# Substitutions in a minibinder against an Epilithonimonas pyrophosphokinase

Target sequence: MSYNDVILLLGSNINNPENNVKDALLEIEKKVGAIIAKSRVISTKPVEFDSFNIFCNIAIRIKTQFSPFRLLAEIKTIERSMGRLQDSSDLGVYNDRIIDIDIILYNNIRFISRKLVIPHAKNLYERDFAIGIIKQVQ

Starting binder sequence: DEFEDLFDKFFILAKKKGKIKEFFGKDKDGNPYFNIDGYLQDKKKKKYKPSKEVKKDPELKKLLKKMLKAIKKR

Backbone model:
């Protein structure tokens, strides 16, 4: 069996963010691949927005058989399915998604396209919260 | 998207053959490197040239040719 070594960053800032992250981890392990390492979950307040929502983030390392674009497609399916688990849109929140899942690293490749850029430079090199938890699973 | 499907098939086949670096090229640190947006830019300025290893493999050559056609449709 041929597996790919992938690092993902998950984030949620709406409804029950810690539960959203946990639910997404279950979906990833069921549909995408085995989780072989997890960072600690961090919670941060968004400084750049007039938002009182807390961000929850986790980095994970997984083994998956999915090729890069298939992996992206499966991740987007998880994001969409979770975005429909809650009812009302009358709350009017930023980013209408319950969960965001980013591909940070995929094996040791460098890959540049319209939809997918690996390594994910902002999370690897610019965002301090992400750098820290990504190191925990590298 | 037809290009994305073809790229994934190309990736799977190249990995199965153990030749990712040979077929993708390498950055200055020796890691496999592939720039799909650079493919589009190269078609506007000069043509992309596949590696000798891709040209030697009929399956990968056929997939690469299909990928280049799919990029033109976008």
């Amino acid at each position: 069996m041929s597996y790919n070594d992938v690092i993902l960053l998950l984030g949620s800032n709406i409804n029950n963010p810690e539960n959203n992250v946990k639910d997404a981890l279950l979906e990833i392990e069921k549909k995408v691949g085995a989780i072989i390492a997890k960072s600690r979950v961090i919670s941060t307040k968004p400084v750049e927005f007039d938002s009182f929502n807390i961000f929850c983030n986790i980095a994970i390392r997984i083994k998956t058989q999915f090729s890069p674009f298939r992996l992206l497609a499966e991740i987007k399916t998880i994001e969409r399915s979770m975005g429909r688990l809650q009812d009302s849109s009358d709350l009017g929140v930023y980013n209408d998604r319950i969960i965001d899942i980013d591909i940070i690293l995929y094996n040791n490749i460098r890959f540049i396209s319209r939809k997918l850029v690996i390594p994910h430079a902002k999370n690897l090199y610019e965002r301090d919260f992400a750098i820290g938890i990504i190191k925990q699973v590298q | 998207d037809e290009f994305e499907d073809l790229f994934d098939k190309f990736f799977i086949l190249a990995k199965k053959k153990g030749k990712i670096k040979e077929f993708f090229g390498k950055d200055k640190d020796g890691n496999p490197y592939f720039n799909i947006d650079g493919y589009l830019q190269d078609k506007k300025k000069k043509k992309y040239k596949p590696s000798k290893e891709v040209k030697k493999d009929p399956e990968l050559k056929k997939l690469l040719k299909k990928m280049l056609k799919a990029i033109k449709k976008r």

The target was 2-amino-4-hydroxy-6-hydroxymethyldihydropteridine pyrophosphokinase from Epilithonimonas. The first helix of the 74-residue binder lay against target Ser67 to Arg70 and the nearby rings of Tyr106 and Phe111. Binder residues 32 to 36 ran alongside the target strand Arg110 to Ile112, joined to it by backbone hydrogen bonds.

All structures were modeled, and the effects on binding are estimates that no experiment has tested. Each variant was built from and compared with the incumbent, the best design up to that point.

## Variant 1: D8I and R74L

Binder Asp8, in the first helix, hydrogen-bonded to target Ser67 and the backbone of Phe69 and Arg70. The binder's terminal Arg74 sat near the like-charged target Arg114. With isoleucine and leucine in their places, predicted binding was far weaker, and no reliable pose emerged. Isoleucine cannot supply the aspartate's hydrogen bonds, a likely cause, though the substitutions were not separated.

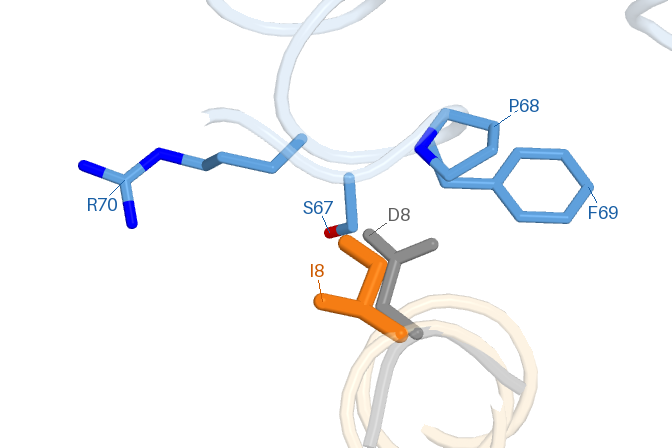
D8I laid onto the incumbent's pose, with the old side chain gray, the new one orange and target Ser67 to Arg70 blue. Each close-up shows one of several predicted models, with close polar atoms joined by dashes; the discussion ignores those that don't recur across predictions.

## Variant 2: D37N

Binder Asp37, in the second helix, rested on target Ser113. Changing it to asparagine left predicted binding essentially unchanged. Asn37 touched target Ile112 as well as Ser113, while binder Ile36 lost contact with target Phe111. The negative charge seemed dispensable.

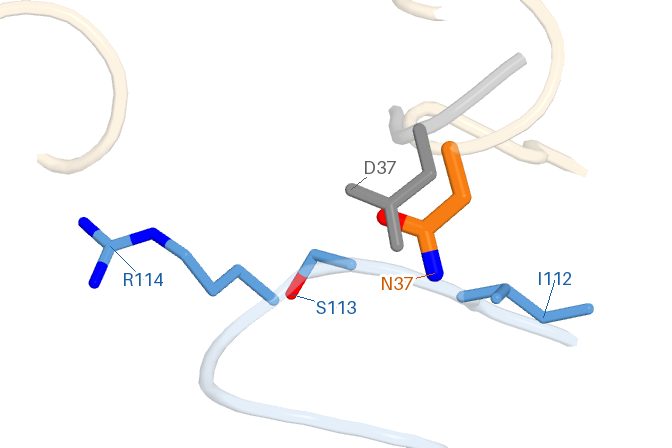
D37N beside target Ile112, Ser113 and Arg114.

## Variant 3: F7L and I12E

In the binder's first helix, Phe7 lay against target Phe69 and Phe111, and Ile12 against target Ser67. Predicted binding was greatly reduced by the pair of substitutions, and the binder could not be placed with confidence. Removing a ring from the aromatic cluster, adding a charge beside the interface, or both may have been responsible.

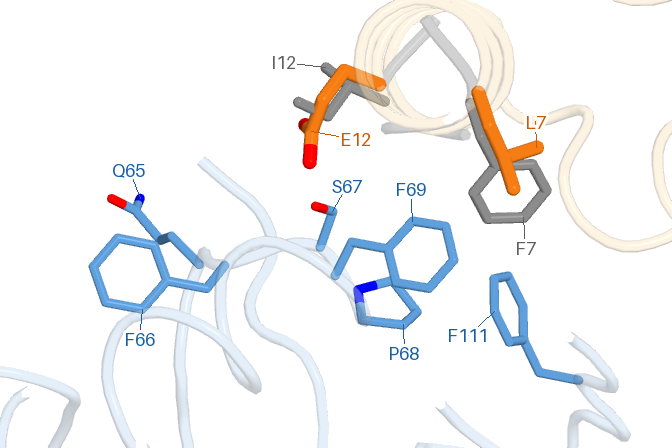
F7L and I12E with target Gln65 to Phe69 and Phe111.

## Variant 4: E4Q and I36V

Binder Glu4 touched target Phe69 and formed a salt bridge with Lys115. Binder Ile36 contacted target Phe111 and Ser113 and shared a backbone hydrogen bond with Ile112. Glutamine and valine gave weaker predicted binding. Val36 preserved its contacts, but Gln4 kept only Phe69, making the lost salt bridge the likelier cause.

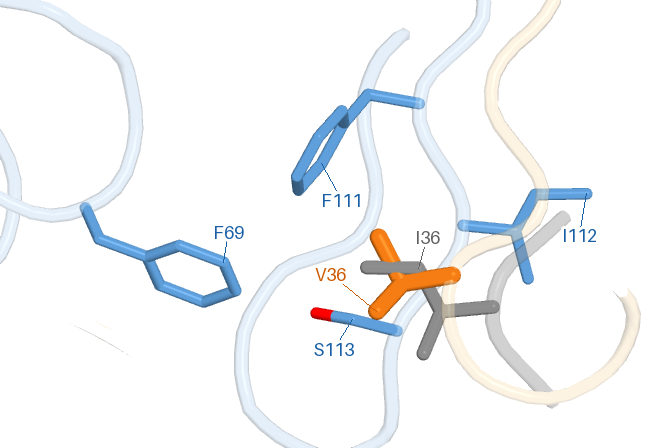
I36V near target Phe69, Phe111, Ile112 and Ser113.

## Variant 5: N31Y and R74V

Tyrosine replaced binder Asn31, a loop residue that grazed target Asn108, and valine replaced Arg74 near target Arg114. Predicted binding was reduced. Each new side chain only brushed the same neighbor, so the contacts offered little explanation. Removing the like-charge pairing brought no net benefit.

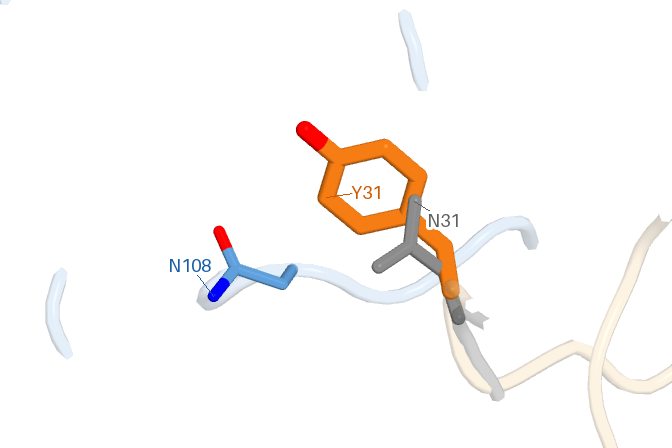
N31Y next to target Asn108.

## Variant 6: F11H and I36V

Binder Phe11, in the first helix, nestled against target Ser67, Pro68 and Tyr106, while Ile36 met target Phe111 and Ser113. With histidine and valine there, predicted binding was weaker and the pose uncertain. A smaller, more polar ring may suit the proline and tyrosine surface less well, although I36V could have contributed.

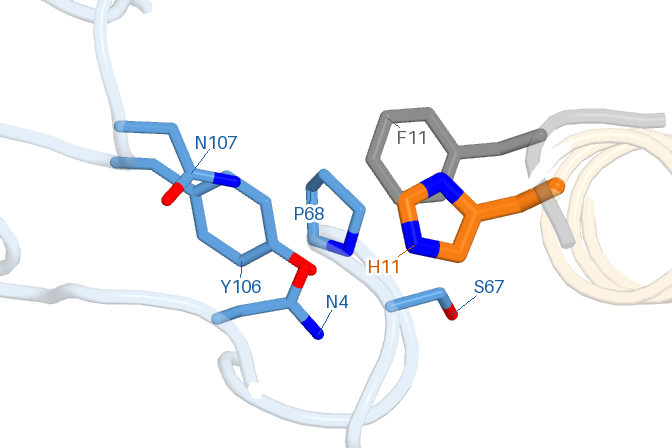
F11H among target Ser67, Pro68, Tyr106 and Asn107.

## Variant 7: Y33D

Tyr33, on the binder's strand, lay across target Arg110 and Ile112. Aspartate here reduced predicted binding. Asp33 still touched Arg110, but formed no salt bridge and did not reach Ile112, and binder Ile12 lost contact with target Ser67. A broad ring apparently served this surface better than a short acid.

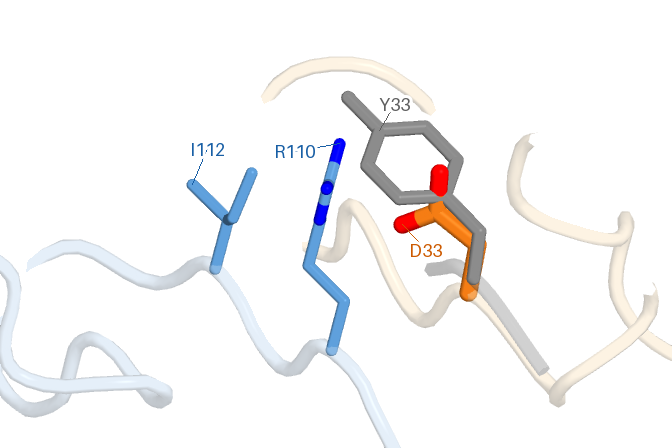
Y33D opposite target Arg110 and Ile112.

## Variant 8: E4Q and Y33V

Glutamine replaced binder Glu4, the salt-bridge partner of target Lys115, and valine replaced Tyr33 over target Arg110 and Ile112. Predicted binding came out weaker, with no dependable pose to inspect. Loss of either the charge or the ring would fit the earlier variants.

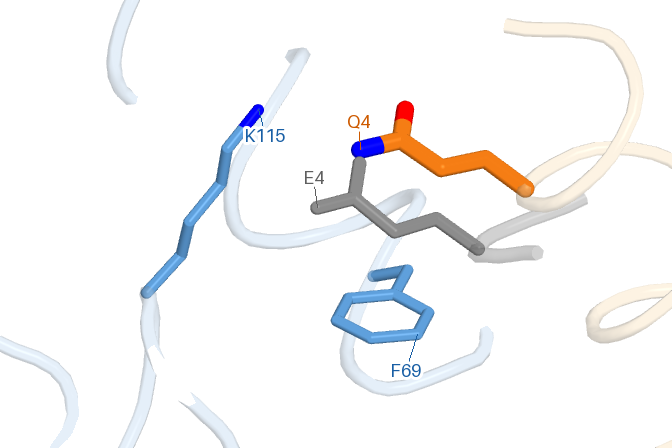
E4Q with target Phe69 and Lys115.

## Variant 9: F11Y and R74L

Binder Phe11, against target Ser67, Pro68 and Tyr106, gained a hydroxyl, and Arg74, near target Arg114, became leucine. Predicted binding was about the same, so the starting design remained the incumbent. Tyr11 touched target Pro68, Tyr106 and Ile109 and hydrogen-bonded to Asn107, while Leu74 made no lasting contact. The substitutions could have been neutral or mutually offsetting.

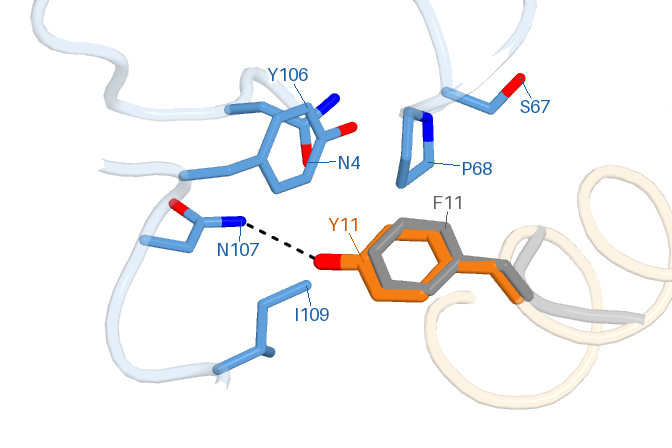
F11Y near target Pro68, Tyr106, Asn107 and Ile109.

## Variant 10: F11Y

The same substitution of binder Phe11, beside target Pro68 and Tyr106, was made alone. Predicted binding improved, and this variant became the incumbent. Tyr11 again reached target Ile109 and hydrogen-bonded to Asn107, probably adding a polar anchor while retaining aromatic packing. By comparison, R74L appeared to have cancelled this gain in variant 9.

Binder Asp27 stopped packing against target Arg110, as it had in unchanged and weaker variants, so that contact did not track the outcome.

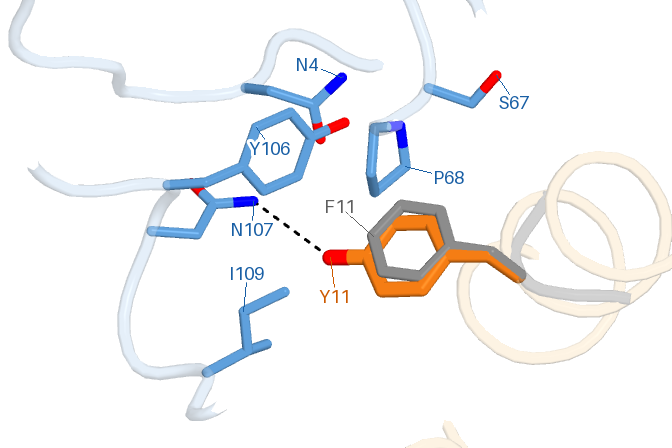
F11Y with target Ser67, Pro68, Tyr106, Asn107 and Ile109.

## Variant 11: N35Y and Y39E

Asn35, on the binder's strand, touched target Ile112, and Tyr39, in its second helix, had no persistent target contact. Substituting tyrosine and glutamate left predicted binding roughly unchanged. Tyr35 still met Ile112 and Glu39 found no partner, consistent with the larger ring adding little. Neither substitution was kept.

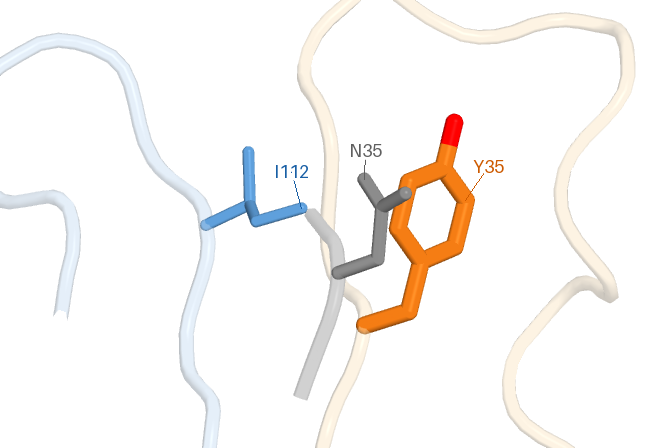
N35Y beside target Ile112.

## Variant 12: D8L and F34Y

Leucine replaced binder Asp8, which hydrogen-bonded to target Ser67, Phe69 and Arg70. Tyrosine replaced binder Phe34, which lay against target Phe111 and paired with the backbone of Arg110 and Ile112. Predicted binding was much weaker, and no trustworthy pose resulted. As in variant 1, a hydrophobic residue at position 8 was suspect, though the added hydroxyl at 34 may also have hurt.

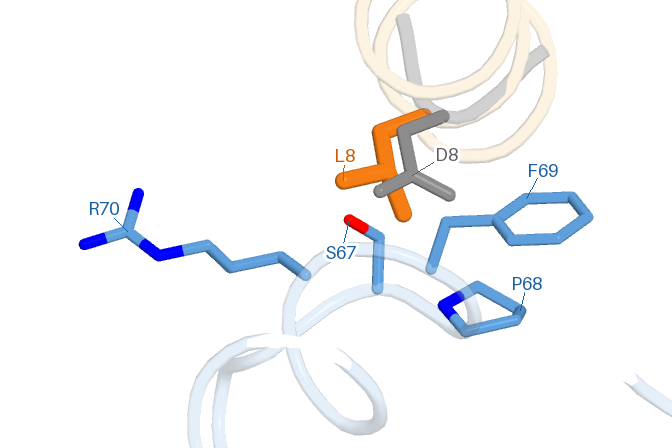
D8L laid onto the incumbent's pose, with target Ser67 to Arg70.

## Variant 13: F7V

In the incumbent, binder Phe7 contacted target Pro68, Phe69 and Phe111. Shrinking it to valine weakened predicted binding. Val7 kept both phenylalanines but lost Pro68. Binder Phe3 also lost target Phe69, and binder Arg74 came near the like-charged target Lys115. Valine probably underfilled the hydrophobic cluster.

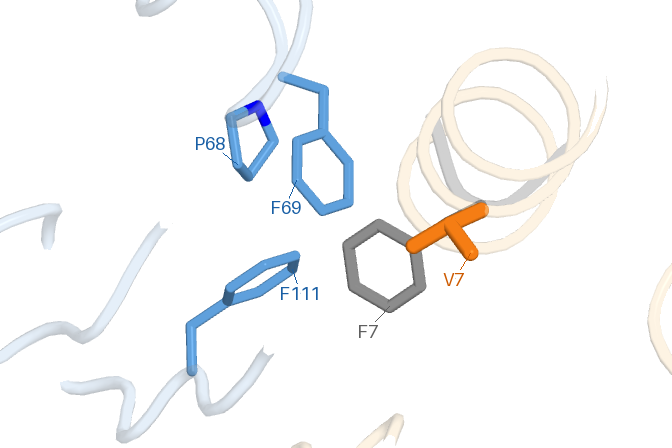
F7V facing target Pro68, Phe69 and Phe111.

## Variant 14: G25N and S51P

Binder Gly25 and Ser51 lay in loops, neither in steady contact with the target. With asparagine and proline, predicted binding was far stronger, and both joined F11Y in the incumbent.

Neither new residue engaged the target. Binder Lys15 gained packing against target Ser2 and binder Pro32 lost it against target Ile109, shifts that hardly explain the gain. Both substitutions restrict backbone freedom, so either or both may have steadied the binder's fold.

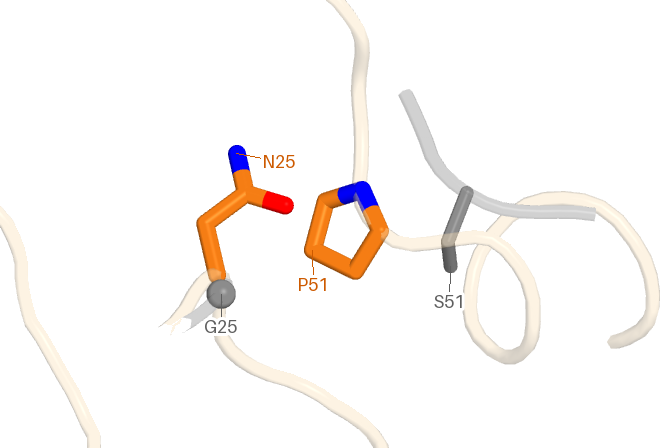
G25N and S51P, with no target residue near enough to be drawn.

## Variant 15: N35Y and Y39E

This pair was repeated on the new incumbent, where binder Asn35 still touched target Ile112 and Tyr39 had no stable target partner. This time predicted binding was reduced. Tyr35 kept the Ile112 contact, but binder Glu4 lost packing against target Lys115, and binder Asn31 and Pro32 lost target Asn108. These distant changes suggested a shifted fit that depended on the rest of the binder.

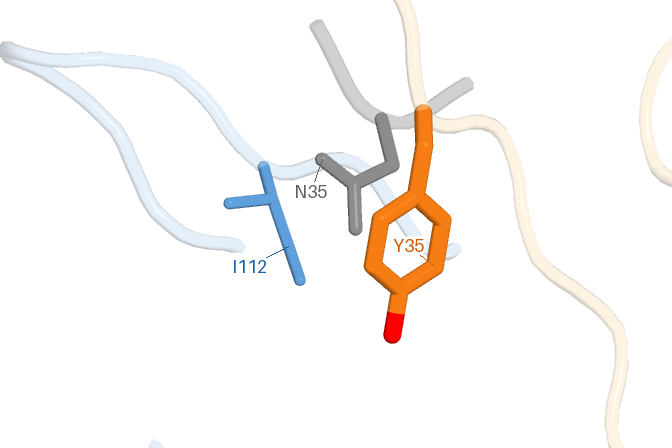
N35Y against target Ile112.

## Variant 16: N35Y

Binder Asn35, next to target Ile112, became tyrosine while Tyr39 was retained. Predicted binding was far weaker. Tyr35 touched Ile112, but binder Ile36 lost its backbone hydrogen bond to that residue and its contact with target Ser113. New contacts from binder Asp37 and Arg74 to target Arg114 did not compensate. In this background the bulky ring may have disturbed the strand pairing, with Y39E apparently softening the cost in variant 15.

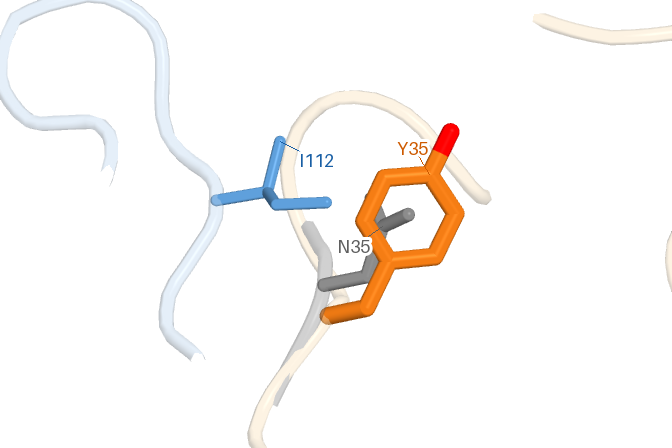
N35Y alongside target Ile112.

## The resulting design

Variant 14 was the best overall, carrying F11Y, G25N and S51P. Its predicted binding was far stronger than that of the starting design, and its interface was modeled with confidence.

Final binder sequence: DEFEDLFDKFYILAKKKGKIKEFFNKDKDGNPYFNIDGYLQDKKKKKYKPPKEVKKDPELKKLLKKMLKAIKKR

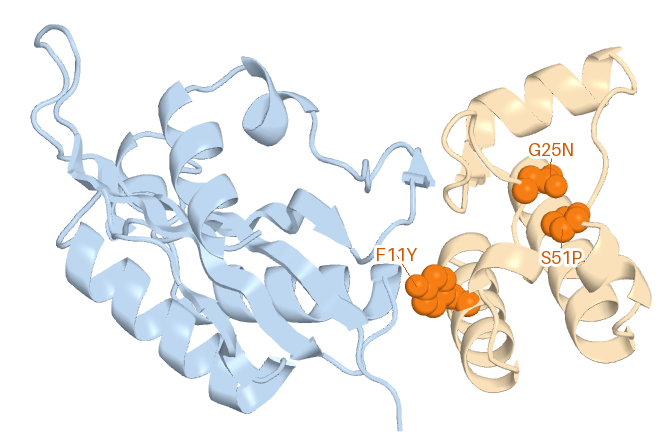
The whole complex, with the target pale blue, the binder pale orange and the F11Y, G25N and S51P side chains as orange spheres.

## What this target wants from a binder

The predictions favored a binder helix with a large aromatic residue at position 7, against target Pro68, Phe69 and Phe111, and a tyrosine at 11 that could reach target Asn107. They also favored keeping Asp8 for hydrogen bonds around target Ser67 and Glu4 for target Lys115, although these two were only changed alongside other residues.

Along the target strand, the favored design paired binder Pro32, Phe34 and Ile36 with the backbone of target Arg110 and Ile112, with a broad ring at 33 and a compact asparagine at 35. Away from the interface, binder Asn25 and Pro51 were favored as a pair.

The predictions argued against hydrophobic residues at binder position 8, smaller side chains at 7 or 33, and tyrosine at 35. No variant that replaced binder Arg74 improved predicted binding, despite the positive target charge nearby.